The binder covered a largely hydrophobic surface on an ABC transporter domain-containing protein from Bilateria, where an exposed strand edge lies between a helical face and the neighbouring strands of a sheet.

Target sequence: MPASNMTALQAVVDVDTERKELEHLAEELAGNDDDESQEKLMDIYERLDDMDASLAEKRAAEILHGLGFTKTMQMKACKDFSGGWRMRIALARALYLKPSLLLLDEPTNHLDLEACVWLEGELSKYKRTLLIVSHSQDFMNGVCTNIIHLFQKKLVYYTGNYDQFVKTRIELLENQMKRYNWEQAQLQHMKVHHFKLVSFTYFAGNV

Starting binder, a 71-residue minibinder: EMTRAEIIAEAVRDVFRLFHGIPADNIRVRIYPADDDDDDDDDGLRVEVELDGGEPIEVMAAGSLRRYRAR

A model of the two together, with the target as the first chain:
Amino acid sequence: MPASNMTALQAVVDVDTERKELEHLAEELAGNDDDESQEKLMDIYERLDDMDASLAEKRAAEILHGLGFTKTMQMKACKDFSGGWRMRIALARALYLKPSLLLLDEPTNHLDLEACVWLEGELSKYKRTLLIVSHSQDFMNGVCTNIIHLFQKKLVYYTGNYDQFVKTRIELLENQMKRYNWEQAQLQHMKVHHFKLVSFTYFAGNV
Amino acid sequence: EMTRAEIIAEAVRDVFRLFHGIPADNIRVRIYPADDDDDDDDDGLRVEVELDGGEPIEVMAAGSLRRYRAR
């Protein structure tokens, strides 16, 4: 994540290195008059047309707006933002790129409620592989299709969203308590209904 | 004890093995610490993934990939 003079908007668009490289090559070739350079330039322009480069800034601006950046903020240099806002820029770059594997570590920690809701909507539609680490139960329910629970130094995998994971854990604990209760005879109520997860890691994906 | 990077790498391998059906021997995950460059510590780790002996897939990581300590 560059702490540079680049604006937040430019920093998001700049993540697409293929487009950036094609634009630079076209500029270089445009200075040459030979037939080979002009033929390559035509191929590059055709490729850039297919990428819809004229809409690149609009798409980046929409992502930044969803993450809470006003138009004025989008034109500010990345170096002028706090670490929390620069982390939102890094998130915007990742969302813009739409990689084959997207890894998000606590993506909601620096987001207000509106940005979290927006992000949930975007990630629930994400078509590629998505792995999220989060403490937010509501966020996990809106995004994740599978849960990876880090329990006793092992990764344990559950199908379904966070609510289904909780139900599965409760059923497992209740079964353990039923065996214990049969032996012990005298339990009045089950504190297991109020258990709290200590830590865990999510996976959300649609491939 | 596993570090946070090791946990992420295992999770990534398991995701492709369990949900994409790729044999474990065909999944290579490499995690590079970004903090070798002082200017990049905000972005955490760089992750590379190769599947079925092909070219690396496109991977992007965002947020703080903190080291994990077992409890």

At the start, the binder's third strand paired with the target's backbone at S100, L101, L103 and D105, while its first helix lay across target L101, L103, L150, L155 and Y157. Every structure and binding effect described here came from a prediction model, so each is a plausible estimate rather than a measurement. All substitutions were made in the binder, each time starting from the current lead.

## Round 1

F19→L + V59→E + M60→V was expected to reduce affinity sharply. The model could no longer place the binder reliably. Previously, helix residue F19 had rested on target N146 and F203, and in the third strand V59 had covered target L101 while M60 reached target R93, A94, L97 and P99. Adding a charge against a leucine and shortening the methionine could both have hurt, but the three effects could not be separated.

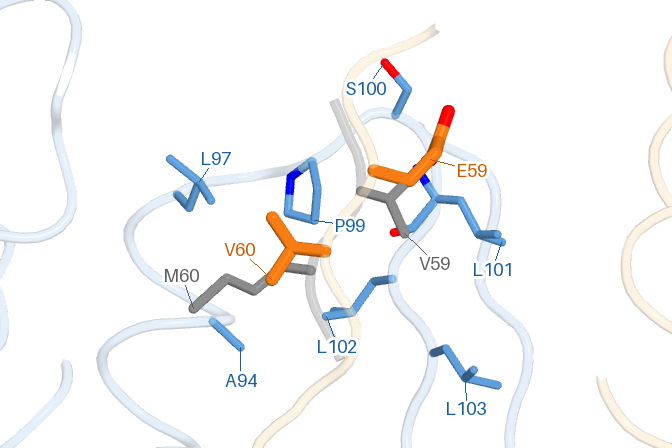
M60→V and V59→E near target A94, L97, P99 and L101, with old side chains gray, new ones orange and target residues blue. Throughout, dashed lines are the polar contacts of just the one model drawn; the text follows the consensus of the predictions, so the two can differ.

## Round 2

V12→T + A70→I left predicted affinity about the same. Helix residue V12 had packed against target L101, whereas the more polar threonine only grazed target L101, L103 and L131. Position 70, in the tail, made no lasting contact either way. The pair was not kept.

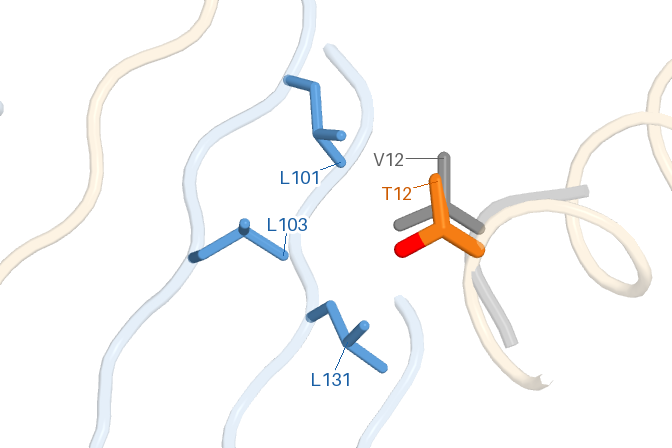
V12→T beside target L101, L103 and L131.

## Round 3

Affinity was expected to fall with E10→V + G63→K, and the pair was dropped. Valine preserved the helix's contact with target L155, and loop position 63 still only brushed target M87 and D105. Binder E58 even gained a salt bridge to target R128. The contacts did not explain the loss, though valine suits helices poorly and lysine lacks glycine's backbone freedom.

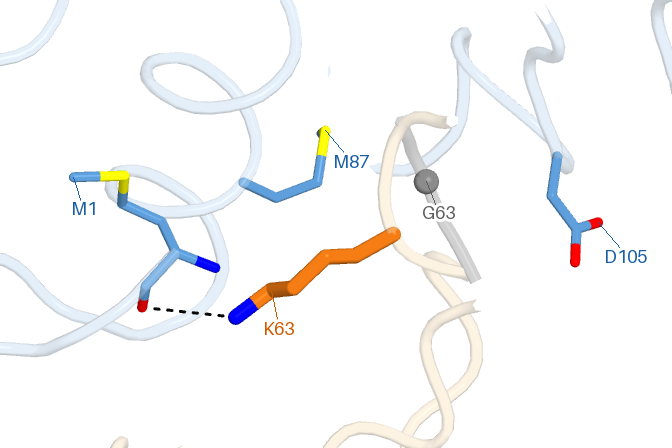
G63→K near target M87 and D105.

## Round 4

Y68→L + R71→P made little difference to expected affinity. Neither tail position engaged the target steadily before or after, and the current lead stood.

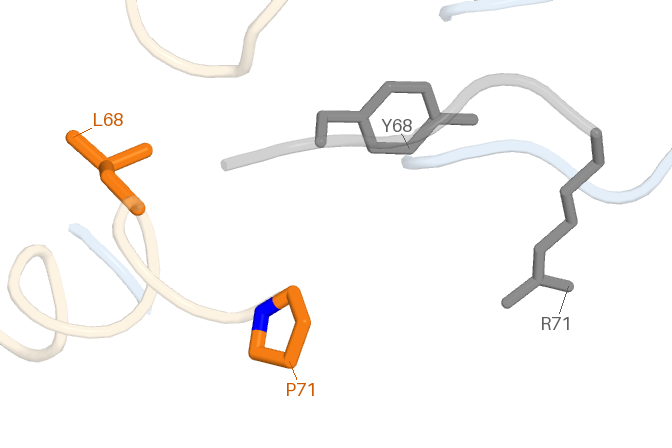
Y68→L and R71→P, with the old binder laid onto the new pose and no target residue close enough to draw.

## Round 5

With A11→L + V59→I, a large drop in affinity was expected. No dependable binding pose remained. The binder's A11 had sat on the helix just within reach of target L131, I148, L155 and Y157, and V59 had lain on target L101. Both substitutions added bulk, so crowding was a plausible cause, although neither was tested alone.

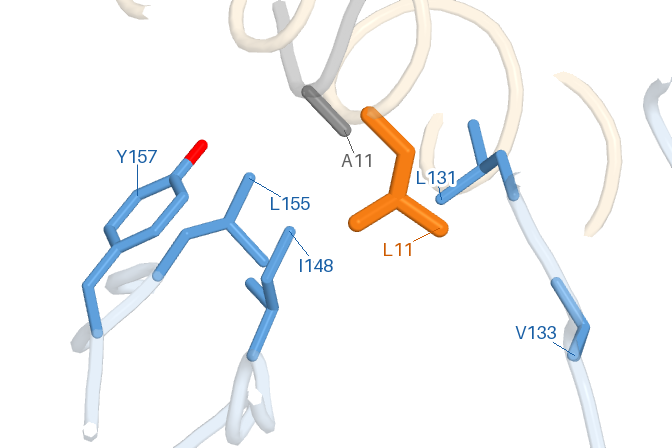
A11→L among target L131, I148, L155 and Y157.

## Round 6

L65→V had no clear effect on predicted affinity. The loop leucine had made no lasting contact, while valine settled against target D105 as the binder shifted. A small nonpolar group beside an aspartate presumably offered little, and it was not retained.

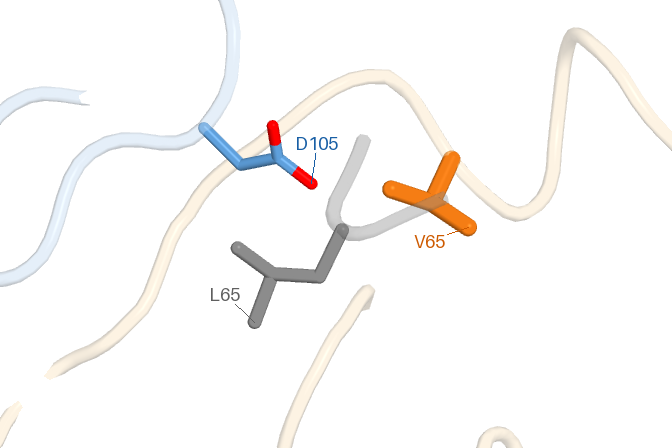
L65→V beside target D105, with the old binder laid onto the new pose.

## Round 7

Expected affinity held roughly steady under R4→M + R71→E. Methionine gave up the helix's salt bridge to target D105, and position 71 stayed clear of the target. A new salt bridge from binder D41 to target R86 may have compensated, or the original may have mattered little. The current lead was unchanged.

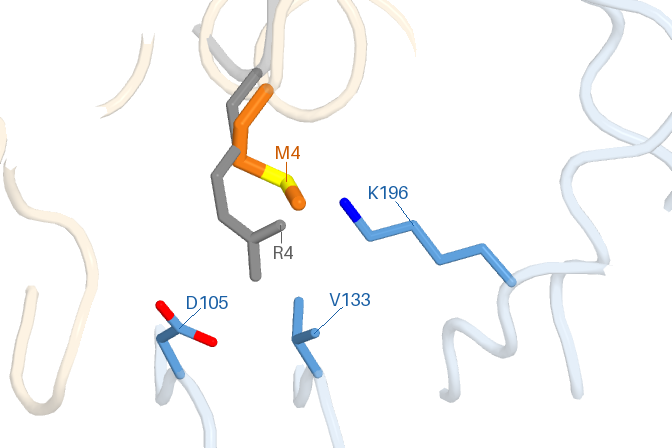
R4→M near target D105, V133 and K196.

## Round 8

D39→P + D40→F + L65→F was expected to enhance affinity, and this design became the current lead. The two loop aspartates had hardly engaged the target. Now P39 rested on target A3 and formed a backbone hydrogen bond to target R86, while F40 nestled among target A11, C78, I89, A90 and R93. F65 had no steady contact yet. Covering this mostly nonpolar patch was the likely benefit, though the credit belonged to the set.

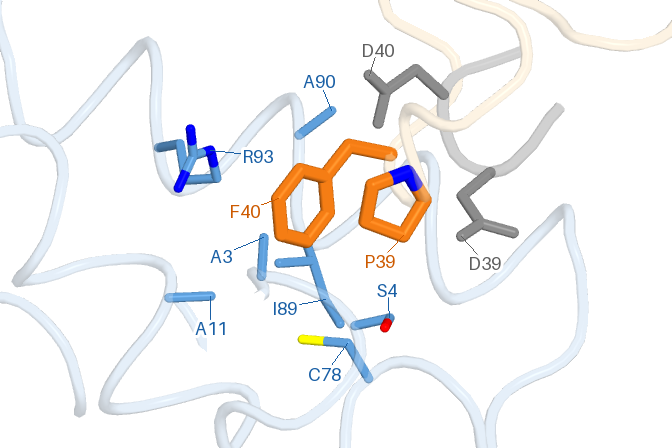
D40→F and D39→P near target A3, A11, C78, I89, A90 and R93, with the old binder laid onto the new pose.

## Round 9

A62→V was also expected to enhance affinity and was carried forward. Alanine in the third strand had touched target L91. Valine added target A90 and L104 while preserving the backbone bonds to target L103 and D105, and binder M60 gained contact with target V15. A branched side chain that favors strands probably filled this hydrophobic space better.

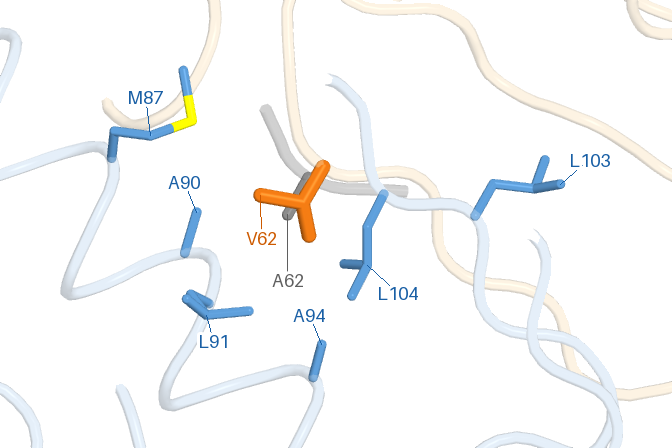
A62→V among target A90, L91, L103 and L104.

## Round 10

D14→E + F19→V + F40→Y was expected to reduce affinity and was set aside. On the helix, the longer glutamate lost D14's hydrogen bond and packing with target Y157, and valine fell short of target N146 and Y202, which F19 had been touching. Tyrosine stayed in the loop's pocket but exchanged target A3 and R86 for target A11. Any of these could have contributed.

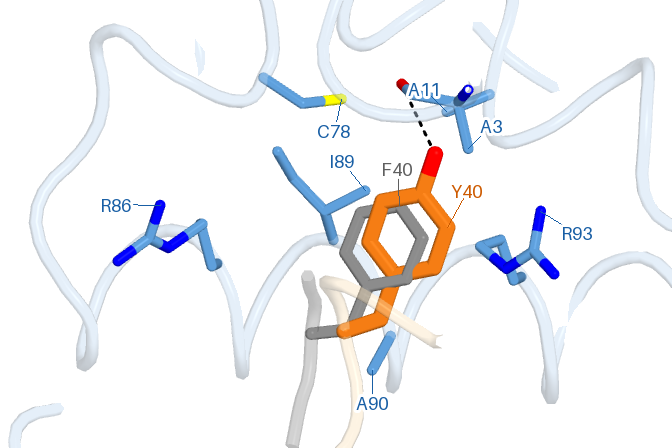
F40→Y among target A11, C78, R86, I89, A90 and R93.

## Round 11

F19→M + R71→S was close to neutral for predicted affinity and was not adopted. Methionine kept the contact with target N146 and touched target Y157 in place of Y202, while serine lost a glancing contact with target K196. Binder D14 let go of target Y157, suggesting that its hydrogen bond was dispensable, at least with a long nonpolar side chain at 19.

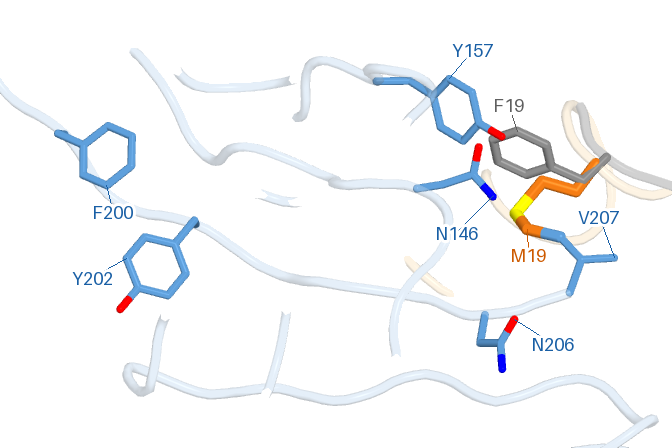
F19→M near target N146, Y157 and Y202.

## Round 12

The single substitution V49→I was expected to reduce affinity, so valine stayed. Both side chains, in the second strand, only skimmed target L101. However, binder F16 came off target L101 and binder I57 off target S100, losses that a new salt bridge from binder D42 to target R86 apparently did not offset. The extra carbon may have displaced its neighbours.

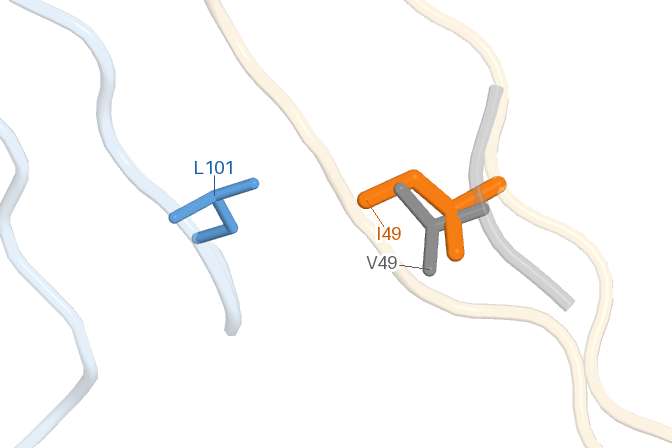
V49→I near target L101.

## Round 13

An expected gain in affinity made E10→L + L45→I the current lead. Helix position 10 packed on target L155 before and after, and position 45, in the second strand, had no steady target contact. Leucine plausibly suited that nonpolar partner better than glutamate and the helix better than round 3's valine, but an indirect benefit from I45 remained possible.

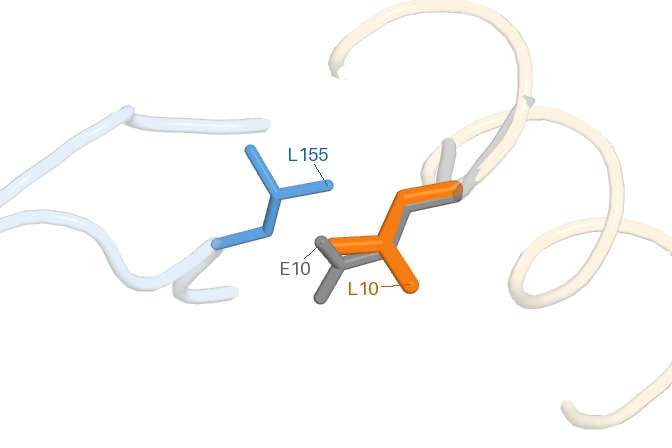
E10→L against target L155.

## Round 14

L10→A + F40→Y + F65→Y was expected to weaken binding and was discarded. Alanine scarcely reached target L155, and Y40 again traded target A3 and R86 for target A11. F65 had by now settled on target L103, L104 and D105, of which tyrosine kept only D105. Thinner hydrophobic packing was the likely cost, despite a salt bridge gained between binder D42 and target R86.

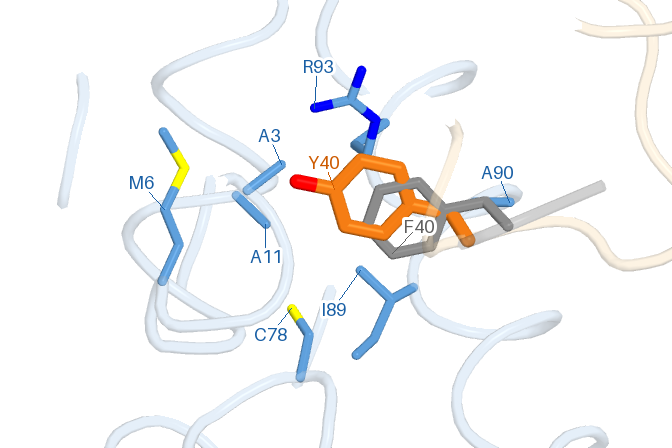
F40→Y among target A11, C78, I89, A90 and R93.

## Round 15

Lower affinity was expected from S64→D, which was not kept. Both loop residues made only slight contact with target M87 and D105, but aspartate put a negative charge near another. Repulsion may have moved the loop, since neighbouring F65 left target L103 and L104. Binder F40 also shifted from target R86 to A11.

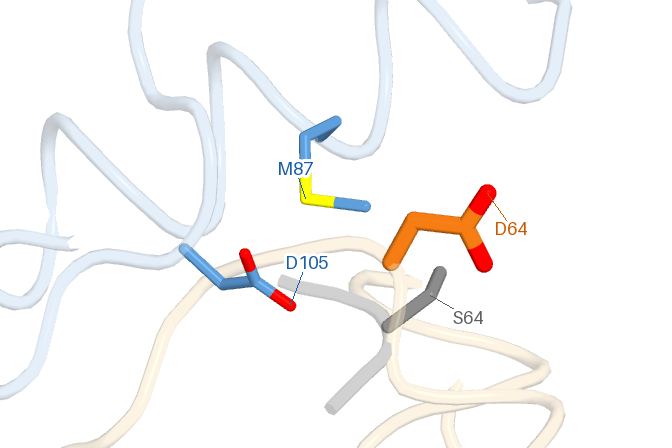
S64→D near target M87 and D105.

## Round 16

Reverting with V62→A was expected to reduce affinity, and valine remained. Alanine retained the backbone pairing but lost the packing on target M87, A90, L91 and L104. Binder S64 gained a backbone bond to target D105, and binder F40 moved from target R86 to A11. Together with round 9, this pointed to the value of the valine side chain itself.

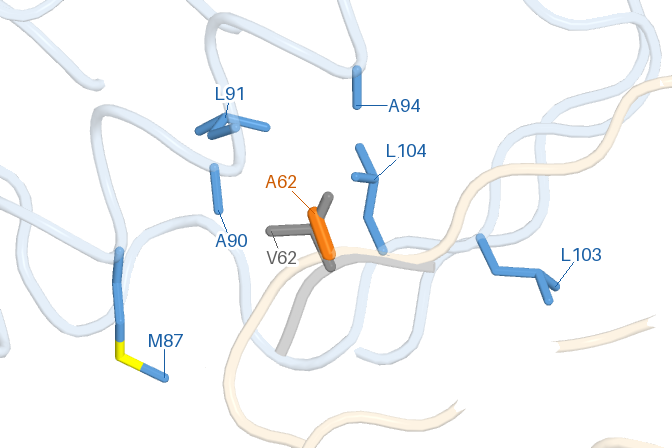
V62→A among target M87, A90, L91 and L104.

## Round 17

F40→Q + F65→Y was expected to lower affinity, leaving the current lead in place. Polar glutamine abandoned the pocket and merely brushed target R86, and binder P39 lost its hold on target A3, S4 and R86. Y65 again touched only target D105. The salt bridge from binder D42 to target R86 reappeared, but seemed a poor exchange for the aromatic packing.

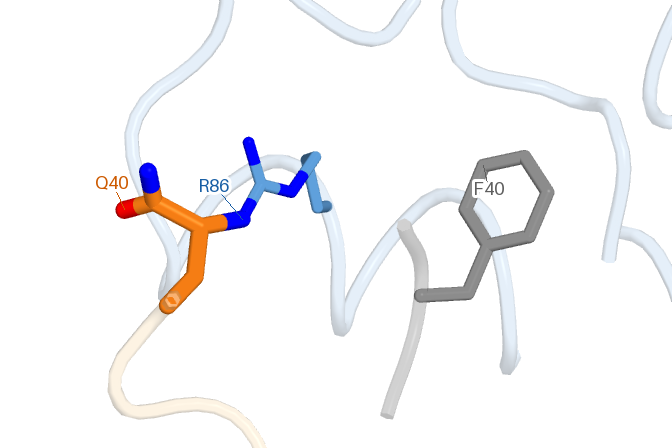
F40→Q near target R86, with the old binder laid onto the new pose.

## Round 18

F40→D + M60→P was expected to reduce affinity and was rejected. Aspartate made no lasting contact at the pocket. Proline, which has no backbone NH, lost the strand's bond to target L101, along with methionine's reach to target V15, R93 and A94. The binder shifted, and its helix gained some contacts while losing others, including H20's hydrogen bond to target T129. Either substitution could have caused the loss.

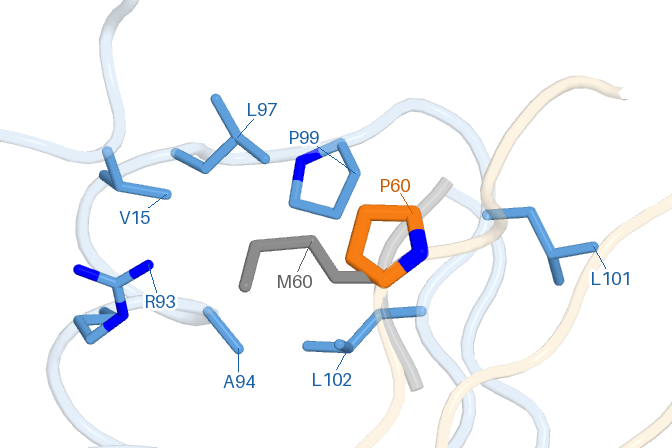
M60→P near target R93, A94, L97, P99 and L101.

## What the predictions favor

The best design came from round 13 and carried E10→L + D39→P + D40→F + L45→I + A62→V + L65→F. It was expected to have much higher affinity than the starting binder, and its interface was modelled with confidence.

Final binder: EMTRAEIIALAVRDVFRLFHGIPADNIRVRIYPADDDDPFDDDGIRVEVELDGGEPIEVMAVGSFRRYRAR

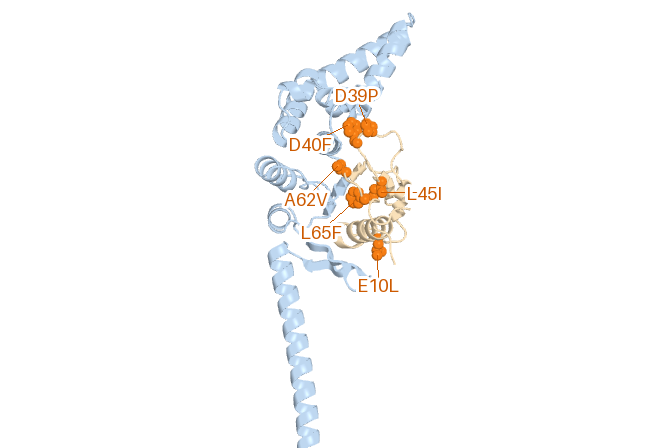
The final complex, with the target pale blue, the binder pale orange and side chains that differ from the start as orange spheres.

The predictions favor a binder that pairs its residues 58, 60 and 62 with the target's exposed strand and packs nonpolar side chains on both sides. Valine at 62, facing target M87, A90, L91 and L104, had the clearest support. V59 on target L101 and the long M60 against the target's helices are best kept, though neither was changed alone.

Around that strand, the favored binder residues were P39 and F40 at the patch around target C78, I89 and A90, F65 over target L103 and L104, and L10 on target L155. This evidence came from combined substitutions, but every design that replaced F40 or F65, even with tyrosine, fared worse. Position 19 accepted phenylalanine or methionine, while the tail at 68, 70 and 71 seemed to matter little.

The predictions argue against isoleucine at binder position 49 and aspartate at 64, near target D105. Less certainly, they disfavor added bulk at 11 or 59, charge at 59 and proline in the pairing strand. New salt bridges appeared only in designs that did no better, so close hydrophobic fit looked like the more promising route on this surface.